A tryptophan at the end of a short, greasy helix is the most distinctive residue of this site, offering a broad aromatic face and a ring NH that can donate a hydrogen bond. It belongs to the target, a coenzyme Q-binding protein COQ10 START domain-containing protein from Dothideomycetes. The binder is a helical miniprotein of 67 residues.

Target sequence: MVHPEVLPTPSISAANAIWTSHGQAIIQVPATEAYSALRDFQSYSVWNKFTPSISTPSGTNNIELNDRISISYRADTRENTTSIPCRVTAVSDNDMTFALRAWLPFVPEWLLVPEKVHKITSRGEDECLYQVYETQSGVLAYAVKYWMGAKQSNMNQSIADALKMHCEKTKRRTH

Starting binder: EEEEEEEDEEDEEDIIKLIEAFANAPPEDQKIVIEELKEMAGDFDDEDAREMRRFIEELEEIHRRDR

In silico complex, binder last:
């Protein structure tokens, strides 16, 4: 197994980061279209089988720094989802980036902090790179890496591929 | 003679780091670690889940001795 690069996230410094799972895809649409799809939380059930819904405080797609949101989550599409409370730790529409940190009740930060970053980078007029990566810190991060690492990496890559398919299917309707 | 370095060495190091952090934690924190690992293992019946449950049993033994 290749050992992927460990990346810091808004609330996890490089020194505290234990491991990172990655997904990425080149999407043949303008970056702003891919980012709009990524921010359209109300449509997640159409394309994102692992996180089919996201609930925001306003009940809309708008998020702000420090918002408390809830995601519906599963690592295997055959399982029922669970509700995971999260906090928005970064959002920059100019950088087409946002980050969610899991807010796990009764789990102290020394034990486990998972944080996921979504980023769109323009590669030209009709091409962009979508990156999704999830960094974990804390003692349990070693256990997550050891027992769940391949599953989480497959999930994050599948999410990236699904956004690509969703965006490219929508593009074909622009006549 | 050169043995190809395997990912298993990093995986073993990760488990050693987990054991060291666990053993150095207070008993109430040890209890939290055990409870969270049990939730991670859940009711899955694959080989990884069975290995995790065996590992949890080893941690429970350490926890009992530290009390």
């Amino acid at each position: 197994m290749v050992h992927p690069e460990v990346l810091p996230t808004p609330s996890i410094s490089a020194a505290n980061a234990i491991w990172t799972s990655h997904g990425q895809a080149i999407i043949q649409v303008p970056a702003t279209e891919a980012y709009s799809a990524l921010r359209d939380f109300q449509s997640y059930s159409v394309w994102n089988k692992f996180t089919p819904s996201i609930s925001t405080p306003s009940g809309t797609n708008n998020i702000e720094l420090n918002d408390r949101i809830s995601i519906s989550y599963r690592a295997d599409t055959r399982e029922n989802t669970t509700s995971i409370p999260c906090r928005v730790t970064a959002v920059s529409d100019n950088d087409m980036t946002f980050a969610l940190r899991a807010w796990l009740p009764f789990v102290p930060e020394w034990l486990l902090v998972p944080e996921k970053v979504h980023k769109i980078t323009s590669r030209g007029e009709d091409e962009c790179l979508y990156q999704v990566y999830e960094t974990q810190s804390g003692v349990l991060a070693y256990a997550v890496k050891y027992w769940m690492g391949a599953k989480q990496s497959n999930m994050n890559q599948s999410i990236a591929d699904a956004l690509k398919m969703h965006c490219e299917k929508t593009k074909r309707r622009t006549h | 003679e050169e043995e190809e370095e395997e990912e298993d060495e990093e995986d073993e190091e990760d488990i050693i780091k987990l054991i060291e952090a666990f053993a150095n934690a207070p008993p109430e924190d040890q209890k939290i670690v055990i409870e969270e690992l049990k939730e991670m293992a859940g009711d899955f019946d694959d080989e990884d889940a069975r290995e995790m449950r065996r590992f949890i049993e080893e941690l429970e033994e350490i926890h009992r001795r530290d009390r």

That tryptophan is W147. Its helix also presents V139, L140, Y142, A143, V144, K145, Y146 and M148, while nearby loops contribute M1, V2, H3, W110 and L111. All structures and binding effects here come from computer prediction, not laboratory measurement. Each candidate is built on the current lead, the best design so far, and compared with it.

## Position 7

In the binder's first helix, E7 rests against the target's M1. Is E7P predicted to enhance binding?

No, predicted binding is essentially unaltered, and the starting design remains the current lead. The proline has no lasting contact with the target, so the touch on M1 seems dispensable. Proline usually disrupts helices, but may matter less this near the start of the chain.

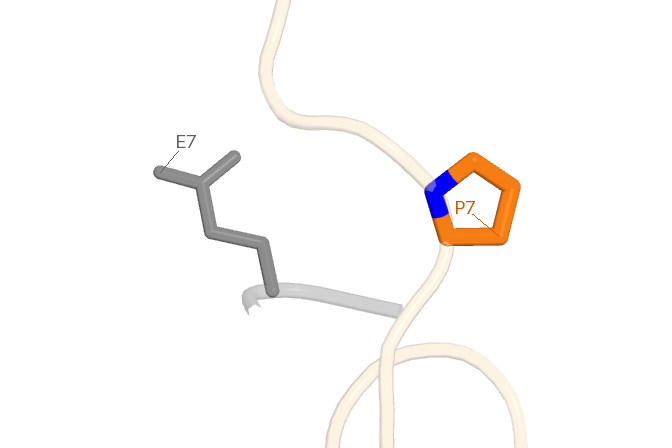
E7P, with the old binder laid onto the new pose, the old side chain gray and the new one orange; target residues, blue in close-ups, are too distant to appear. These views use one predicted model apiece and draw its polar contacts as dashes; the description keeps to bonds found in a majority of the models.

## Positions 37 and 40

On the second helix, the binder's L37 meets the target's L140, and M40 covers A143 and V144. With L37E/M40I, is the binder expected to become less sticky?

Yes, it is predicted to be less sticky, and both swaps are dropped. The candidate has no reliable modelled pose, so its contacts are unknown. A charge facing L140 and a branched side chain beside A143 could each be costly, but their effects cannot be separated here.

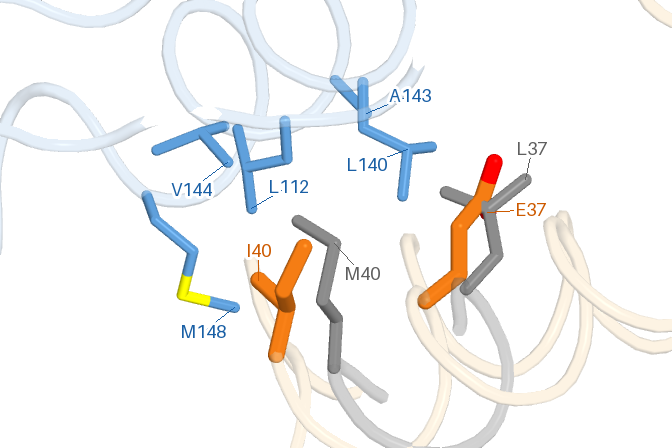
L37E/M40I with the target's L112, L140, A143, V144 and M148.

## Position 15

The binder's I15, in the first helix, lies against the target's Y146 and W147. Does I15M raise, lower or preserve predicted binding?

It raises it, and this candidate becomes the current lead. M15 touches the same rings, while the binder's L18 gains Y142 and its F44 gains W147 and M148. Flexible, unbranched methionine probably molds to the aromatic pair and lets its neighbors settle closer.

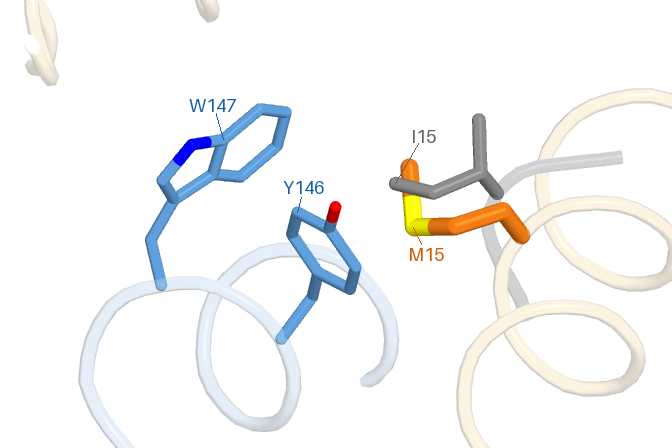
I15M with the target's Y146 and W147.

## Position 29

D29, on the binder's second helix, touches the target's W110. Does D29F enhance modelled binding?

No, it sharply reduces it and is discarded. F29 still meets W110, but the binder's F44 loses W147 and M148. Pairing aromatic rings looks attractive, yet this bulky, wholly nonpolar side chain may shift the binder at the expense of the other end of the interface.

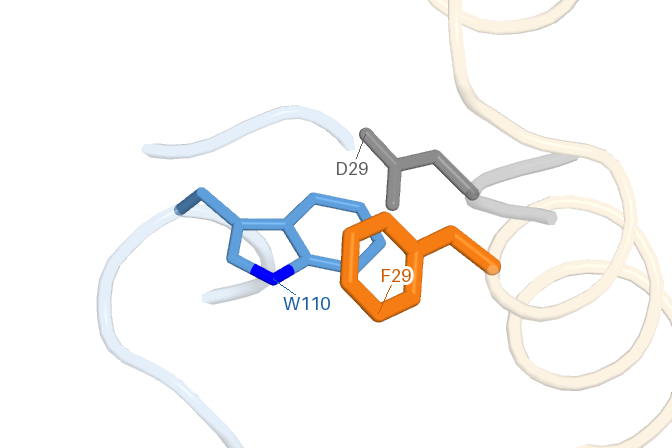
D29F with the target's W110.

## Positions 44 and 51

The binder's loop residue F44 sits against the target's W147 and M148. E51, in the third helix, leans on Y146 and hydrogen bonds to both Y146 and W147. Is F44L/E51D predicted to make the binder less sticky?

No, stickier, and both swaps enter the current lead. L44 keeps the contact with W147, D51 keeps the hydrogen bond to it, and the binder's M40 picks up A143. Smaller side chains may fit more snugly around the tryptophan, though neither swap can be credited alone.

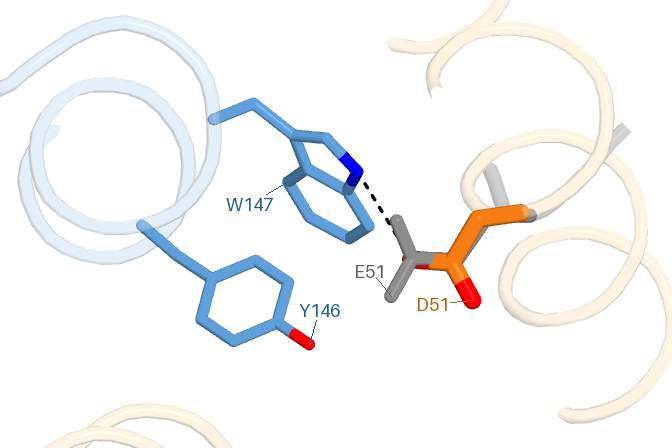
E51D with the target's Y146 and W147.

## Positions 14 and 32

In the binder's first helix, D14 contacts the target's Y142 and K145, forming a salt bridge with the lysine. I32, in the second, only grazes W110 and L111. Does D14E/I32V raise, lower or preserve computed binding?

It lowers it, so the lead is unchanged. E14 keeps the aspartate's contacts and V32 just brushes L111. Elsewhere, the binder's E10 loses its salt bridge to K145, and M40 loses A143. The longer acid might compete with E10 for the lysine, but the smaller valine could also be responsible.

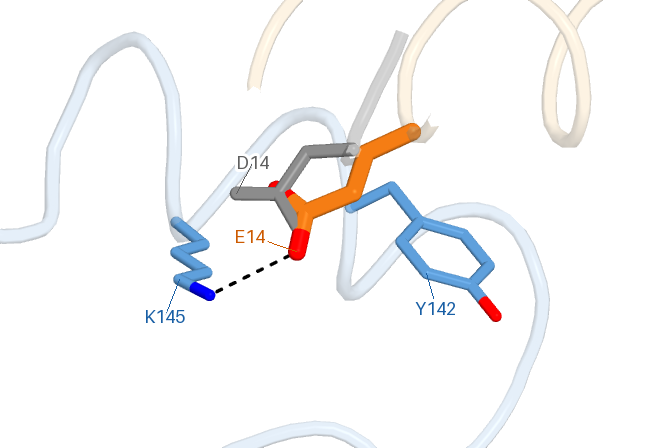
D14E with the target's Y142 and K145.

## Position 14

The current lead still has D14 beside the target's Y142, paired by charge with K145. Is D14T expected to enhance binding?

Yes, predicted binding improves, and T14 is carried forward. Threonine touches both residues and replaces the salt bridge with a hydrogen bond to K145. The binder's I32 gains W110, while L18 loses V139. A hydroxyl for the lysine and a methyl group near the tyrosine plausibly suit this mixed surface better than an acid does.

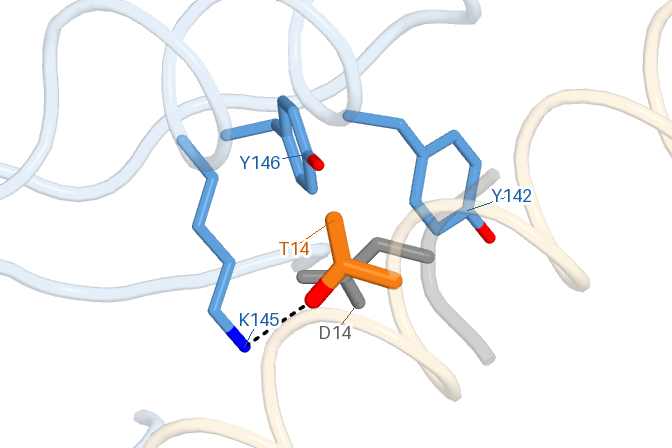
D14T with the target's Y142, K145 and Y146.

## Position 18

The binder's L18, one helical turn further along, nestles against the target's Y142 and A143. With L18M, does the modelled binder become less sticky?

No, it is about equally sticky, and L18 stays. Methionine covers the same residues, and the binder's D48 now touches W147 without evident benefit. Either medium-sized hydrophobic side chain seems able to fill this space.

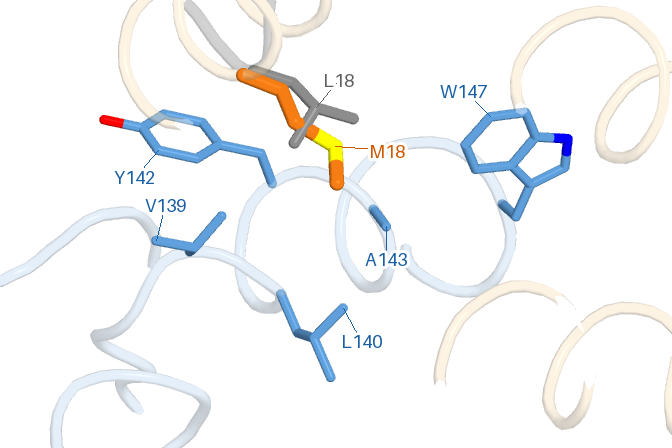
L18M with the target's V139, L140, Y142, A143 and W147.

## Position 29 again

The binder's D29 still lies against the target's W110. Does D29R raise, lower or preserve predicted binding?

It raises it, giving a new current lead. R29 contacts W110, and far away the binder's E10 gains a hydrogen bond to the target's H3. Arginine's flat, charged tip may lie against the ring while staying comfortable in water, which phenylalanine cannot do. The contacts alone do not establish this.

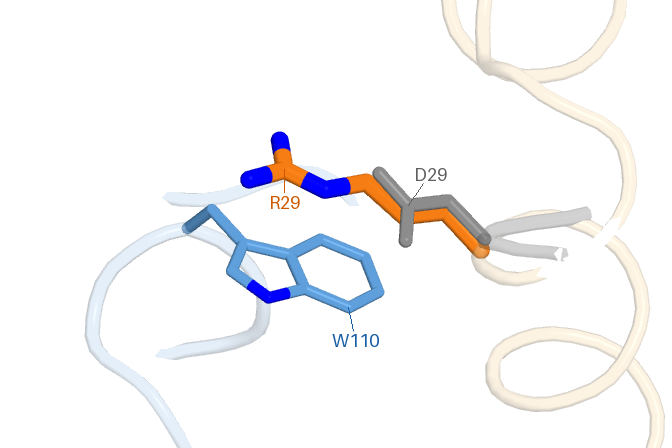
D29R with the target's W110.

## Position 11

D11, in the binder's first helix, sits against the target's Y146. Does D11Q enhance computed binding?

No, it is about the same, and D11 is retained. Glutamine keeps the contact and adds a hydrogen bond to the backbone of Y146, while the binder's V33 loses V139. These changes may cancel, or the new bond may merely replace one with water.

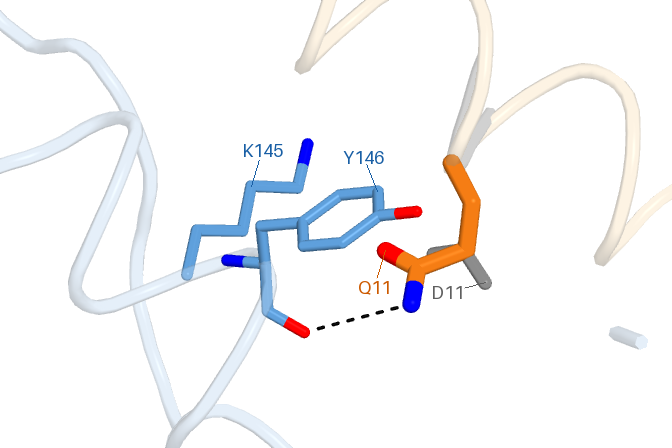
D11Q with the target's K145 and Y146.

## Position 21

The binder's A21, also in the first helix, touches the target's V139. Is A21S predicted to leave the binder less sticky?

No, about equally sticky, so the lead keeps alanine. Serine still meets V139, and its hydroxyl finds no hydrogen bond partner on the target. A small side chain of either kind appears sufficient.

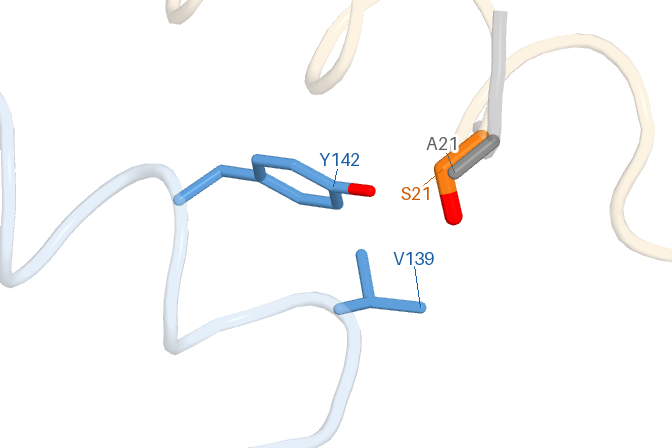
A21S with the target's V139 and Y142.

## Another swap at position 29

The current lead has R29 against the target's W110. Does R29H raise, lower or preserve modelled binding?

It preserves it, and R29 stays. Histidine also contacts W110. Since it is often uncharged, a full positive charge is probably unnecessary. Both residues offer a flat, polar, nonacidic group, which may be what sets them apart from aspartate and phenylalanine.

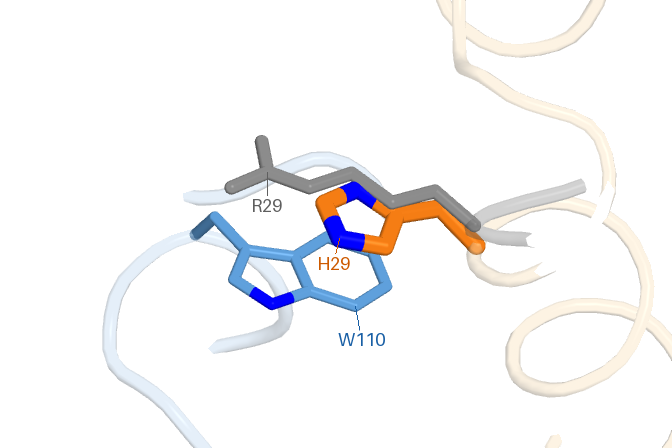
R29H with the target's W110.

## Position 52

From the third helix, the binder's M52 presses against the target's W147. Is M52L predicted to enhance binding?

No, it makes no clear difference and is not adopted. Leucine maintains the contact, and the binder's distant E3 gains a hydrogen bond to the backbone of the target's M1. Similar nonpolar bulk seems to serve the tryptophan equally well.

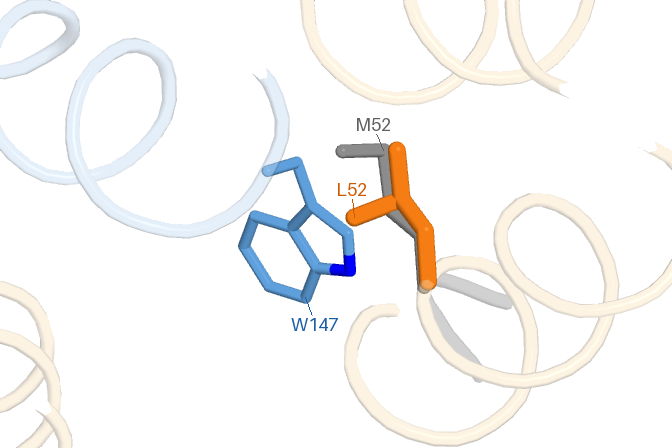
M52L with the target's W147.

## Position 10

E10, in the binder's first helix, touches the target's H3 and K145, with a hydrogen bond to the histidine and a salt bridge to the lysine. With E10N, is the binder expected to be less sticky?

No, its predicted stickiness hardly changes, and E10 remains. Asparagine holds on to H3 but loses K145 altogether. The salt bridge apparently adds little in this lead, perhaps because the binder's T14 also engages the lysine.

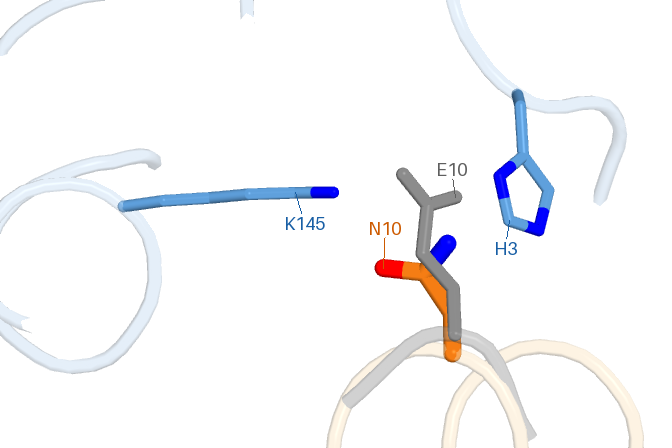
E10N with the target's H3 and K145.

## Positions 3 and 52

Near the binder's N-terminus, E3 touches the target's M1, while M52 lies against W147. Does E3R/M52H raise, lower or preserve computed binding?

It lowers it greatly, and neither swap is kept. R3 makes no persistent target contact. H52 still touches W147, but the hydrogen bonds from the binder's D51 to W147 and from E10 to H3 disappear. Polar histidine may disturb a spot where methionine and leucine both fit, though the charge reversal at position 3 could contribute too.

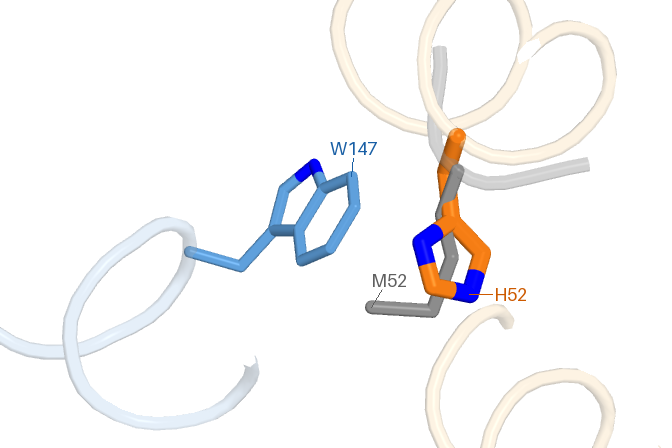
M52H with the target's W147.

## Position 40

The binder's M40 now spans the target's A143, V144 and M148. Does M40V enhance predicted binding?

No, it reduces it, and M40 stays. Valine reaches only M148, and the binder's V33 loses V139. A short, branched side chain probably cannot cover this hydrophobic stretch. That would also fit the weaker prediction for L37E/M40I, without proving isoleucine was the cause.

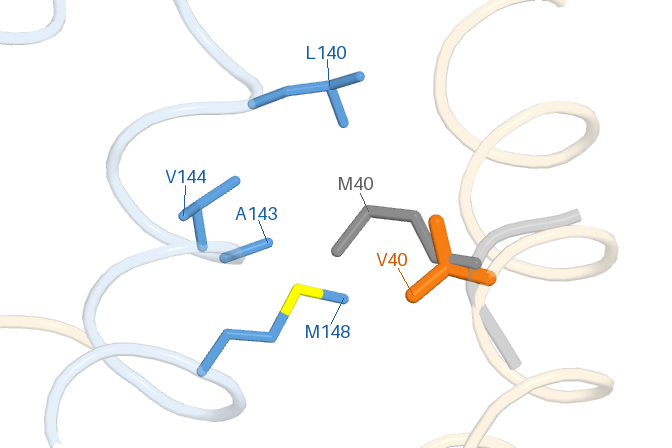
M40V with the target's L140, A143, V144 and M148.

## Position 6

E6, early in the binder's first helix, hydrogen bonds to the backbone of the target's M1. Does E6D make the modelled binder less sticky?

No, it is about as sticky as before, and the lead is unchanged. The shorter acid has no stable contact with the target. As with E7P, a link to the target's presumably mobile N-terminus seems worth little.

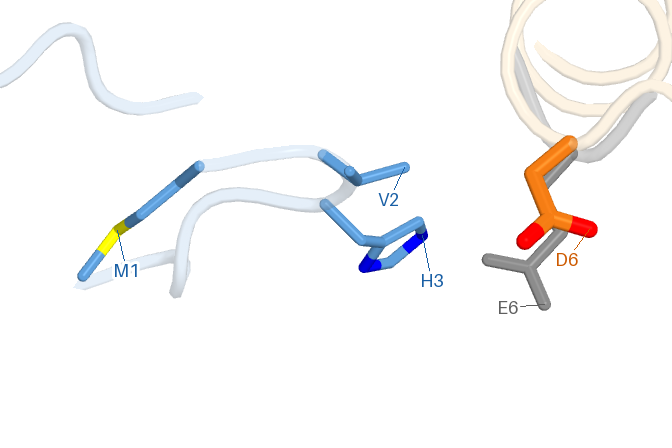
E6D with the target's M1, V2 and H3.

## Positions 11 and 15

The binder's D11 touches the target's Y146, and M15 touches both Y146 and W147. Does D11K/M15F raise, lower or preserve predicted binding?

It lowers it, and both swaps are set aside. K11 and F15 each contact Y146, but position 15 loses W147. A rigid ring may be unable to follow methionine's path to the tryptophan. Lysine near the target's K145 could also be unfavorable, so the cause remains uncertain.

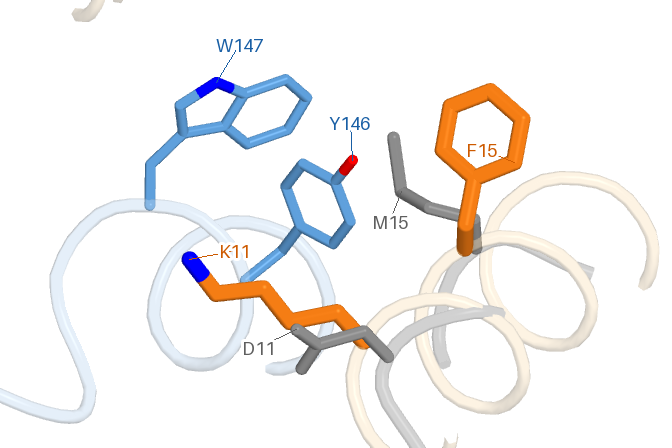
D11K/M15F with the target's Y146 and W147.

## What the target wants

The best design carries D14T/I15M/D29R/F44L/E51D. Its predicted binding is far better than that of the starting binder, and its interface is modelled with confidence.

Final binder: EEEEEEEDEEDEETMIKLIEAFANAPPERQKIVIEELKEMAGDLDDEDARDMRRFIEELEEIHRRDR

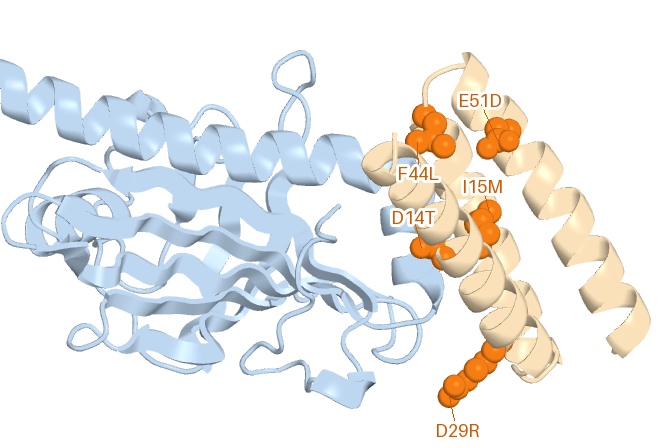
The final complex, with the target pale blue, the binder pale orange and side chains that differ from the start shown as orange spheres.

The predictions favor enclosing the target's W147 in nonpolar side chains, supplied by the binder's M15, L44, M52 and F55, with D51 providing a hydrogen bond. Methionine is preferred to isoleucine at 15, leucine also serves at 52, and L44 and D51 are supported only as a pair. Along the rest of the target's helix, the models favor long, unbranched M40 over A143, V144 and M148, with leucine or methionine at 18 and a small residue at 21. L37 covers L140 throughout the leads.

At the margins, the predictions favor threonine at binder position 14, facing Y142 and K145, and arginine or histidine at 29, facing W110. Positions 6, 7, 10 and 11 each tolerate the single swap tried, even when a hydrogen bond or salt bridge comes or goes.

The clearest swaps to avoid, by these predictions, are phenylalanine at 29 and valine at 40. L37E/M40I, D14E/I32V, D11K/M15F and especially E3R/M52H are disfavored as pairs, with the share of each swap unresolved.